Biochemist: The target is a bacterial winged helix-turn-helix domain-containing protein.

Target sequence: RLQARWKDKPIALMPNEYRLLRYLMEQPGHVFSRGQLIAALGKNEQPIDERTVDAWVSRLRRALRDVGAGYPLRTVRSLGYVLDKP

Starting nanobody, numbered sequentially: QVQLVESGGGLVQAGGSLRLSCAASGFTPSPTSMGWYRQAPGKEREFVAAIFWTLGVTYYADSVKGRFTISRDNAKNTVYLQMNSLKPEDTAVYYCAVDVGFYGLGGKKKTYWGQGTQVTVSS

Predicted starting complex, target first:
Amino acid sequence: RLQARWKDKPIALMPNEYRLLRYLMEQPGHVFSRGQLIAALGKNEQPIDERTVDAWVSRLRRALRDVGAGYPLRTVRSLGYVLDKP
Amino acid sequence: QVQLVESGGGLVQAGGSLRLSCAASGFTPSPTSMGWYRQAPGKEREFVAAIFWTLGVTYYADSVKGRFTISRDNAKNTVYLQMNSLKPEDTAVYYCAVDVGFYGLGGKKKTYWGQGTQVTVSS
């Protein structure tokens, strides 16, 4: 089990949101479709759908904002989600 | 030419501290993350801590949280592992791990490993 932190502050995330964050940070600047995220994150768990991915993204955004990391996770209209390069 | 230079291992009494460092050079593209794994004799290599370049997010294994701190030098591809309140069960060879990113949808992550540095914690 892992704990994620930003500037030594814990990021309050559930396990699947940790997995999402790690996956996005491995390819910063890459726009992932919802289908790509389902395929990457759903294989090791119960089947998930686009609404589940959207919910994880929403919670991850809130957790990053709350810890002070700003708004690095963007929606690209009609395409999907991207974690910005710094 | 890719290089990983680890340092800072040694022998220390329980309750003591050590600081490991790992300097990475020659990576193109730059690392996406750097971190540490450890392996005790007769055991599988296990994750200790990592830091991601994108946001500076750090991850820790539960066994070390609150005692170990990973940090990076912003001017260099160098990470440090500050190990406090060391216990005999922390005895292991500690390996630096460097992950490089990939371009496009089809790229794959590549992990480079250091030679390892011995940490021995006596009771």

Structural biologist: All the structures here are models, and every effect on binding is a prediction drawn from them, not a measurement.

Biochemist: Take the nanobody mutant Leu55Val+Phe102Val. In CDR2, Leu55 lies against target Pro72 and Leu83 and hydrogen-bonds to Trp6 through its backbone. In CDR3, Phe102 rests on target Gln27. What happens?

Structural biologist: Predicted affinity decreases sharply, and the starting design remains the parent. No reliable complex emerges. The shorter valine may fail to reach Leu55's hydrophobic partners, though either substitution could be responsible.

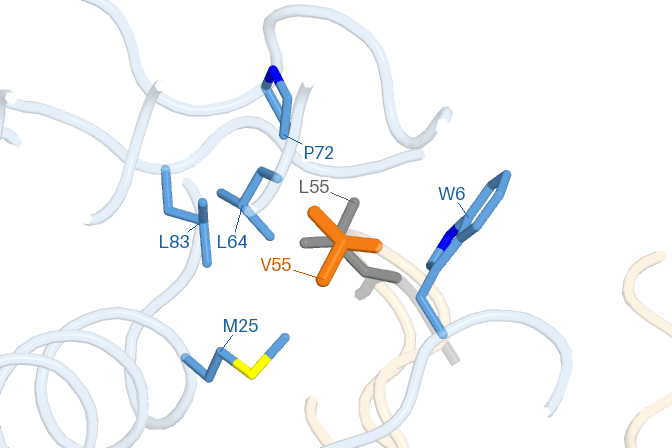
Leu55Val near target Trp6, Pro72 and Leu83, with the old side chain gray, the new one orange and target residues blue. These views use one predicted model apiece and draw its polar contacts as dashes; a bond that most other predictions lack is treated as absent in the text.

Biochemist: What about Phe102Gly+Gly104Ile? Phe102 has that Gln27 contact, while Gly104 only grazes target Gln27 and His30.

Structural biologist: Predicted affinity is essentially unchanged, so the parent stays. Gly102 hardly reaches the target, Ile104 finds no lasting partner, and binder Thr32 picks up target Glu26. The ring at 102 seems dispensable, which casts suspicion on Val55 in the previous mutant.

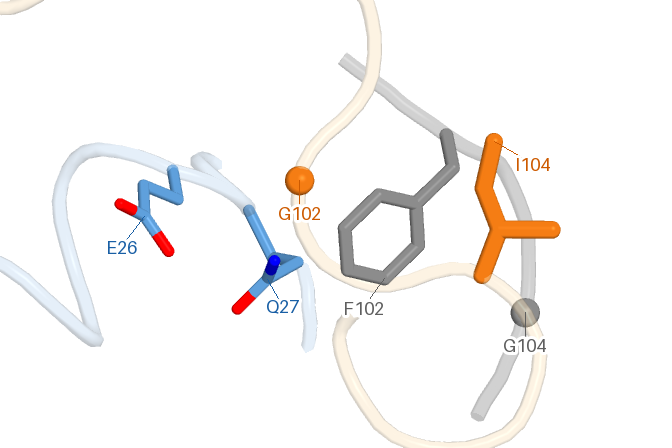
Phe102Gly+Gly104Ile by target Glu26 and Gln27, with the old binder overlaid on the new pose.

Biochemist: Thr54Val+Tyr59Met alters CDR2. Thr54 touches target Pro28 and Leu83. Tyr59 contacts target Leu2, Ala4 and Met25 and hydrogen-bonds to the Tyr18 backbone.

Structural biologist: This pair is predicted to stabilize the complex and becomes the parent. Val54 keeps threonine's partners and adds target Met25 and Pro86, plausibly because a methyl suits this nonpolar patch better than a hydroxyl. Met59 gives up the hydrogen bond and settles against target Ala4 and Arg22, while binder Val57 loses target Ile11. Either substitution could supply the gain.

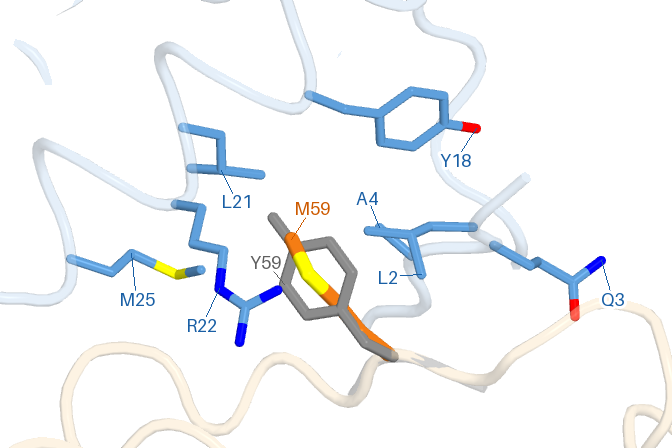
Tyr59Met among target Leu2, Ala4, Tyr18, Arg22 and Met25.

Biochemist: And Val54Phe+Leu55Val? Val54 sits among target Met25, Pro28, Leu83 and Pro86, beside Leu55 on Pro72 and Leu83.

Structural biologist: It is expected to be a much weaker binder, with no dependable pose, and is dropped. A phenyl ring may crowd position 54, but Val55 is common to both large losses so far.

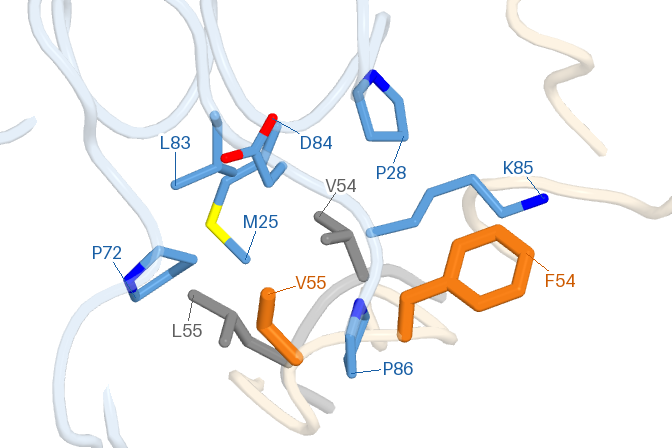
Val54Phe+Leu55Val near target Met25, Pro28, Pro72 and Leu83.

Biochemist: Val57Glu+Gly101Asp introduces two acids. Val57 leans on target Met25, and Gly101 just brushes target Glu26 and Gln27.

Structural biologist: They are predicted to impair binding severely, so neither is kept. The binder's placement becomes uncertain. Glu57 would probably bury a charge in hydrophobic surroundings, and Asp101 could repel target Glu26.

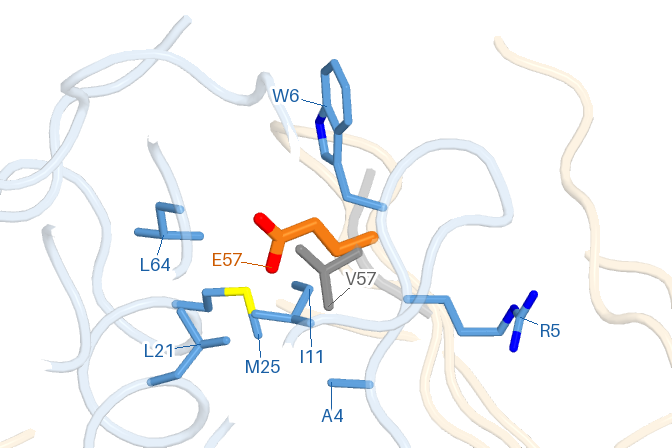
Val57Glu near target Trp6, Ile11 and Met25, with the mutant overlaid on the parent's pose.

Biochemist: How does Phe52Ile+Gly106Asp fare? Phe52 lies on Arg22 and Met25 of a target helix, and Gly106 scarcely meets target Tyr23.

Structural biologist: Predicted affinity falls steeply, and the parent stands. With no trustworthy pose, I can only suggest that isoleucine covers the helix less well than a flat ring, or that CDR3 needs glycine's flexibility.

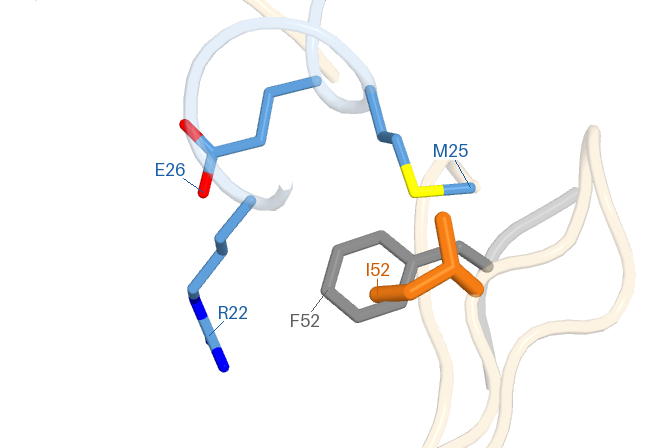
Phe52Ile beside target Arg22, Met25 and Glu26.

Biochemist: In Leu55Phe+Tyr103Leu, the leucine on target Pro72 and Leu83 grows, and a tyrosine skimming target Gln27 and Pro28 shrinks.

Structural biologist: The mutant is expected to be a weaker binder and is set aside. Phe55 reaches target Met25, Pro28, Leu83, Asp84 and Pro86, but loses Pro72 and the Trp6 hydrogen bond. Binder Val54 trades target Met25 and Leu83 for Lys85, so the ring seems to displace its neighbour. Leu103 remains marginal.

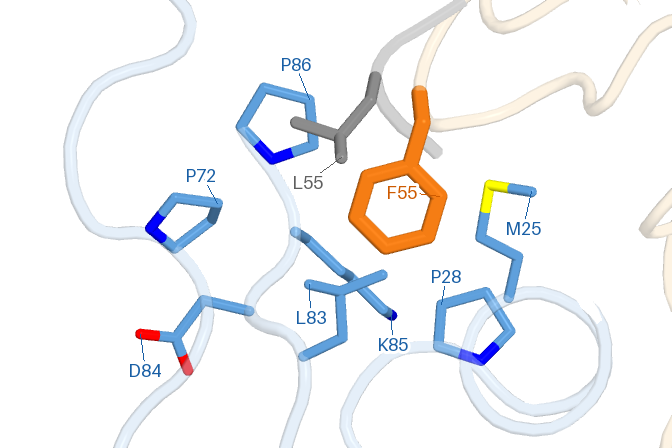
Leu55Phe among target Met25, Pro28, Pro72, Leu83 and Pro86.

Biochemist: What of Phe52Tyr+Met59Tyr? Phe52 contacts target Arg22 and Met25, and Met59 contacts target Ala4 and Arg22.

Structural biologist: It is predicted to destabilize the complex, so the parent is unchanged. Tyr52 holds only Met25, and Tyr59 returns to target Leu2, Ala4 and Met25. Both leave Arg22, and binder Lys109 loses its salt bridge to target Glu26. That looser hold on the helix may outweigh small gains elsewhere, such as binder Val57 recovering target Ile11.

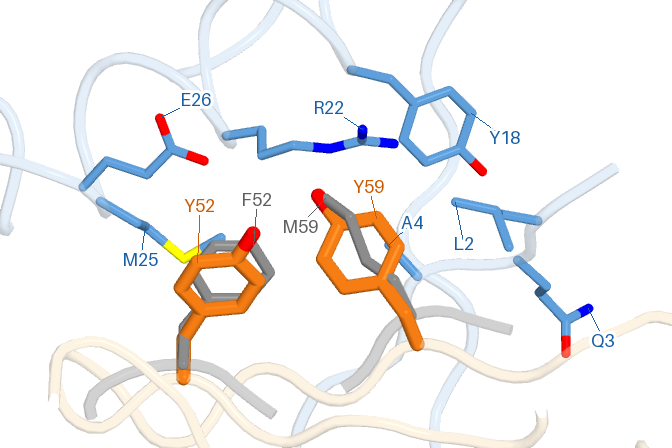
Phe52Tyr+Met59Tyr near target Leu2, Ala4, Arg22, Met25 and Glu26.

Biochemist: Consider Leu55Phe+Gly106Gln. Leu55 has its usual target partners, Trp6, Pro72 and Leu83, and Gly106 is faintly in touch with target Tyr23.

Structural biologist: Predicted affinity decreases, and the pair is discarded. Phe55 meets target Met25, Pro72 and Pro86, while Gln106 engages nothing consistently. Again the Trp6 hydrogen bond disappears and binder Val54 loses Met25 and Leu83, which suggests phenylalanine is too bulky here.

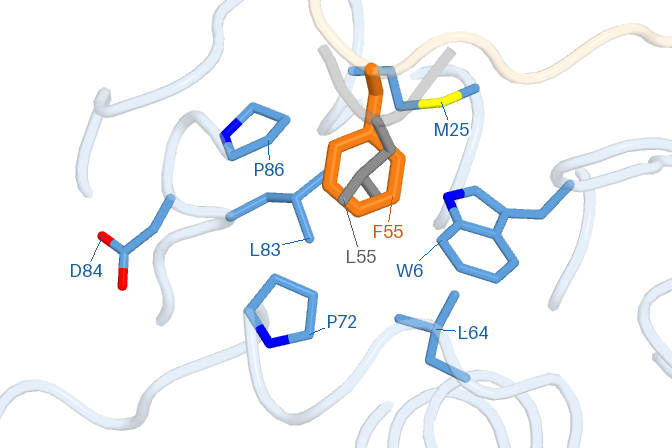
Leu55Phe near target Trp6, Met25, Pro72, Leu83 and Pro86.

Biochemist: With Thr58Asp+Gly101His, what changes? Thr58 pairs backbone to backbone with Arg5 on a target strand, and Gly101 lies at the fringe of target Glu26 and Gln27.

Structural biologist: The substitutions are predicted to improve binding, giving a new parent. Asp58 keeps the pairing and adds a salt bridge to Arg5, and His101 rests on Gln27. Binder Thr32 also hydrogen-bonds to the Glu26 backbone, and Val57 gains target Trp6. Charge complementarity and added packing may both help.

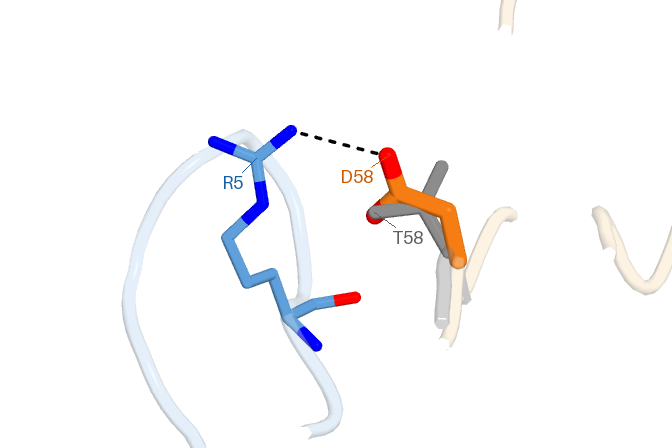
Thr58Asp beside target Arg5.

Biochemist: And Leu55Ala+Tyr103Phe? Leu55 still sits on target Pro72 and Leu83, while Tyr103 now touches target Pro28 and hydrogen-bonds to its backbone.

Structural biologist: A far weaker binder is expected, with no convincing pose, and we keep the parent. Alanine probably leaves a hydrophobic gap, and Phe103 lacks a hydroxyl for hydrogen bonding.

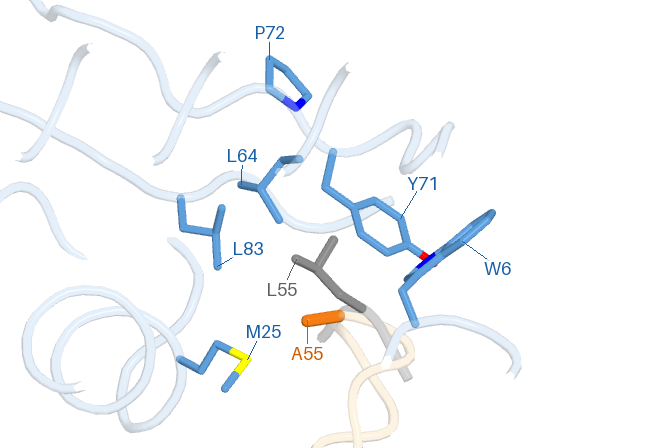
Leu55Ala near target Trp6, Leu64, Pro72 and Leu83.

Biochemist: Leu55Ile+Gly106Leu swaps that same leucine for its isomer and replaces a glycine whose backbone now hydrogen-bonds to target His30.

Structural biologist: It is predicted to destabilize the complex greatly and is not retained. Ile55 keeps the Trp6 bond and Leu83 but exchanges Pro72 for Met25, and binder Val54 loses Met25 and Leu83. Leu106 abandons His30 for target Gln36, and binder Thr32 loses its Glu26 bond. Branching close to the backbone may fit poorly at 55, though CDR3 is disturbed too.

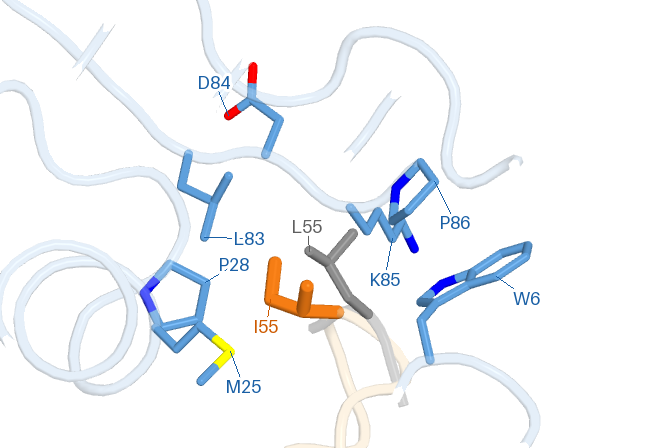
Leu55Ile near target Trp6, Met25, Pro28 and Leu83.

Biochemist: What about Phe52Ser+Val57Arg? Phe52 covers target Arg22, Met25 and Glu26, and Val57 nestles against target Trp6, Ile11 and Met25.

Structural biologist: Predicted affinity decreases drastically, so the parent stays. The models offer no firm pose. Serine likely uncovers the helix, and arginine, like glutamate earlier, would bring charge into a greasy site.

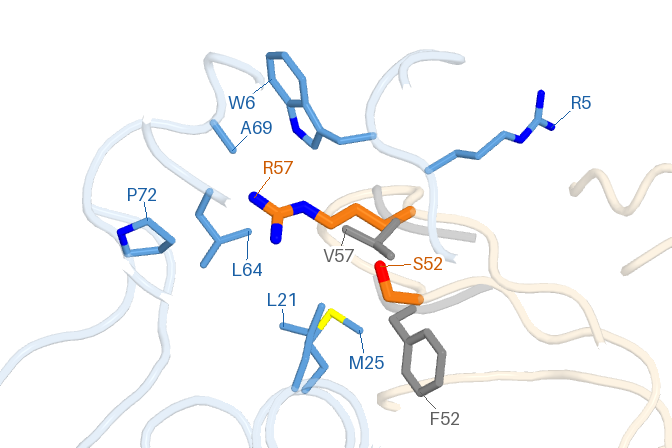
Phe52Ser+Val57Arg near target Trp6, Leu21 and Met25, with the mutant overlaid on the parent's pose.

Biochemist: Gly107Leu+Lys109Phe is in CDR3. Gly107 grazes target His30, while Lys109 lies along target Glu26 and Gln27 and forms a salt bridge with Glu26.

Structural biologist: This is predicted to impair binding heavily and is dropped. No credible complex forms in the models. Phenylalanine cannot replace the ion pair, and Leu107 may also strain the loop.

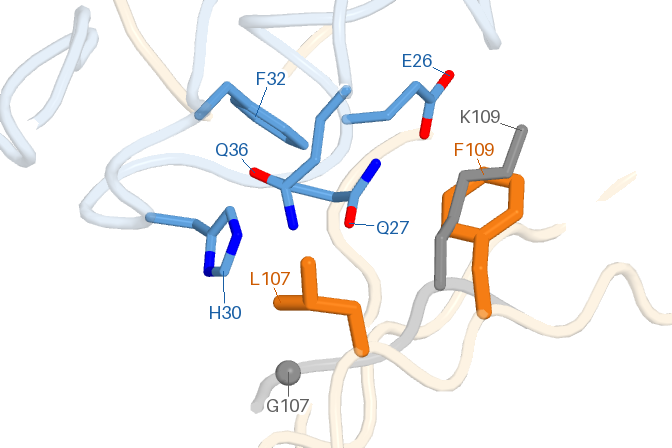
Gly107Leu+Lys109Phe near target Glu26, Gln27 and His30.

Biochemist: How about Phe52Tyr+Tyr103Arg? Phe52 spans target Arg22, Met25 and Glu26, and Tyr103 has its contact and backbone hydrogen bond with target Pro28.

Structural biologist: Predicted affinity increases, and this becomes the parent. Tyr52 keeps all three partners, and Arg103 retains the hydrogen bond without the packing. The contacts don't explain the gain. Tyr52 is evidently compatible here, so its earlier loss may have reflected Tyr59.

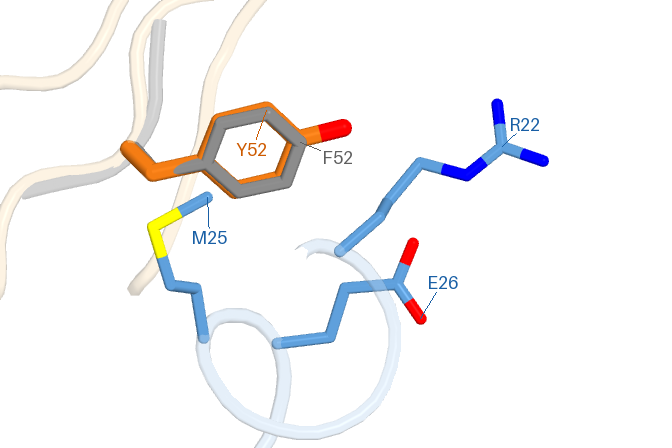
Phe52Tyr against target Arg22, Met25 and Glu26.

Biochemist: Leu55Asn+Asp99Asn replaces the leucine on target Pro72 and Leu83, and an aspartate close to the like-charged target Glu26.

Structural biologist: The mutant is expected to bind far more weakly, lacks a reliable pose, and is left behind. Neutralizing Asp99 should ease repulsion, so I suspect the polar Asn55 amid hydrophobic neighbours.

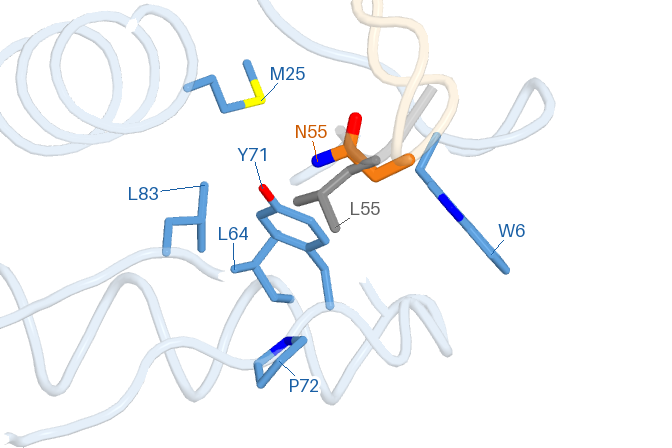
Leu55Asn near target Trp6, Leu64, Pro72 and Leu83.

Biochemist: And Asp58Tyr+Asp99Leu? In this parent's model, Asp58 holds target Arg5 only through the backbone, and Asp99 still sits near target Glu26.

Structural biologist: The pair is predicted to stabilize the complex and is carried forward. Tyr58 preserves the backbone pairing, so an acid seems unnecessary there. Leu99 packs against Glu26, and binder Val57 shifts from target Trp6 to Ile11. Replacing repulsion with packing is a plausible cause, though the substitutions aren't separated.

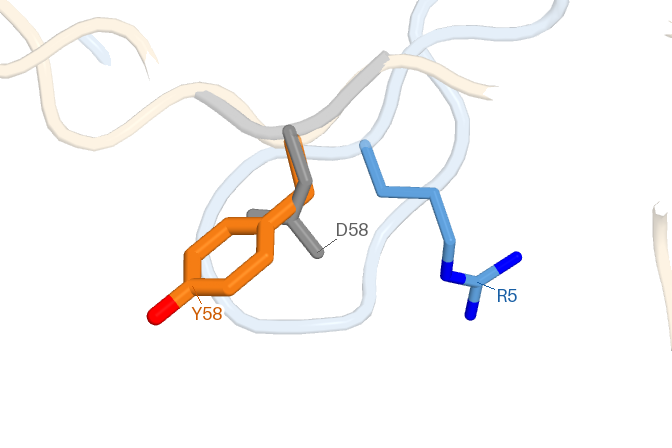
Asp58Tyr beside target Arg5.

Biochemist: Which design is best overall?

Structural biologist: That last mutant, which has a confidently modelled interface and is expected to be a much stronger binder than the start. It carries Phe52Tyr+Thr54Val+Thr58Tyr+Tyr59Met+Asp99Leu+Gly101His+Tyr103Arg.

Final sequence: QVQLVESGGGLVQAGGSLRLSCAASGFTPSPTSMGWYRQAPGKEREFVAAIYWVLGVYMYADSVKGRFTISRDNAKNTVYLQMNSLKPEDTAVYYCAVLVHFRGLGGKKKTYWGQGTQVTVSS

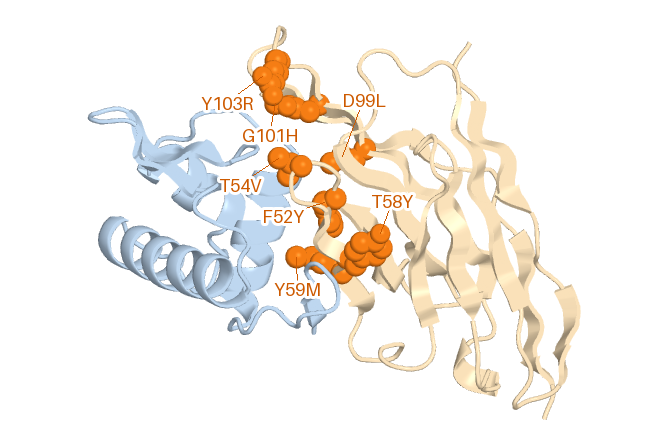
The final complex, with the target pale blue, the binder pale orange and side chains differing from the start as orange spheres.

Biochemist: So what does this target want from a binder?

Structural biologist: The predictions favor a closely fitted, hydrophobic CDR2 around target Met25 and Leu83. That means valine at binder positions 54 and 57, leucine at 55, and an aromatic ring at 52 and methionine at 59 against the helix. Binder residues 58, 60 and 62 pair through their backbones with target Arg5, Gln3 and Arg1, and the side chain at 58 can vary. Around target Glu26 and Gln27, the favored CDR3 offers Lys109 for a salt bridge, with Leu99 and His101 for packing.

Since substitutions come in pairs, single assignments remain inferences. Still, the predictions argue against replacing Leu55, putting charge at 57, losing the ring at 52 or the lysine at 109, enlarging Gly106 or Gly107, and placing acids near target Glu26.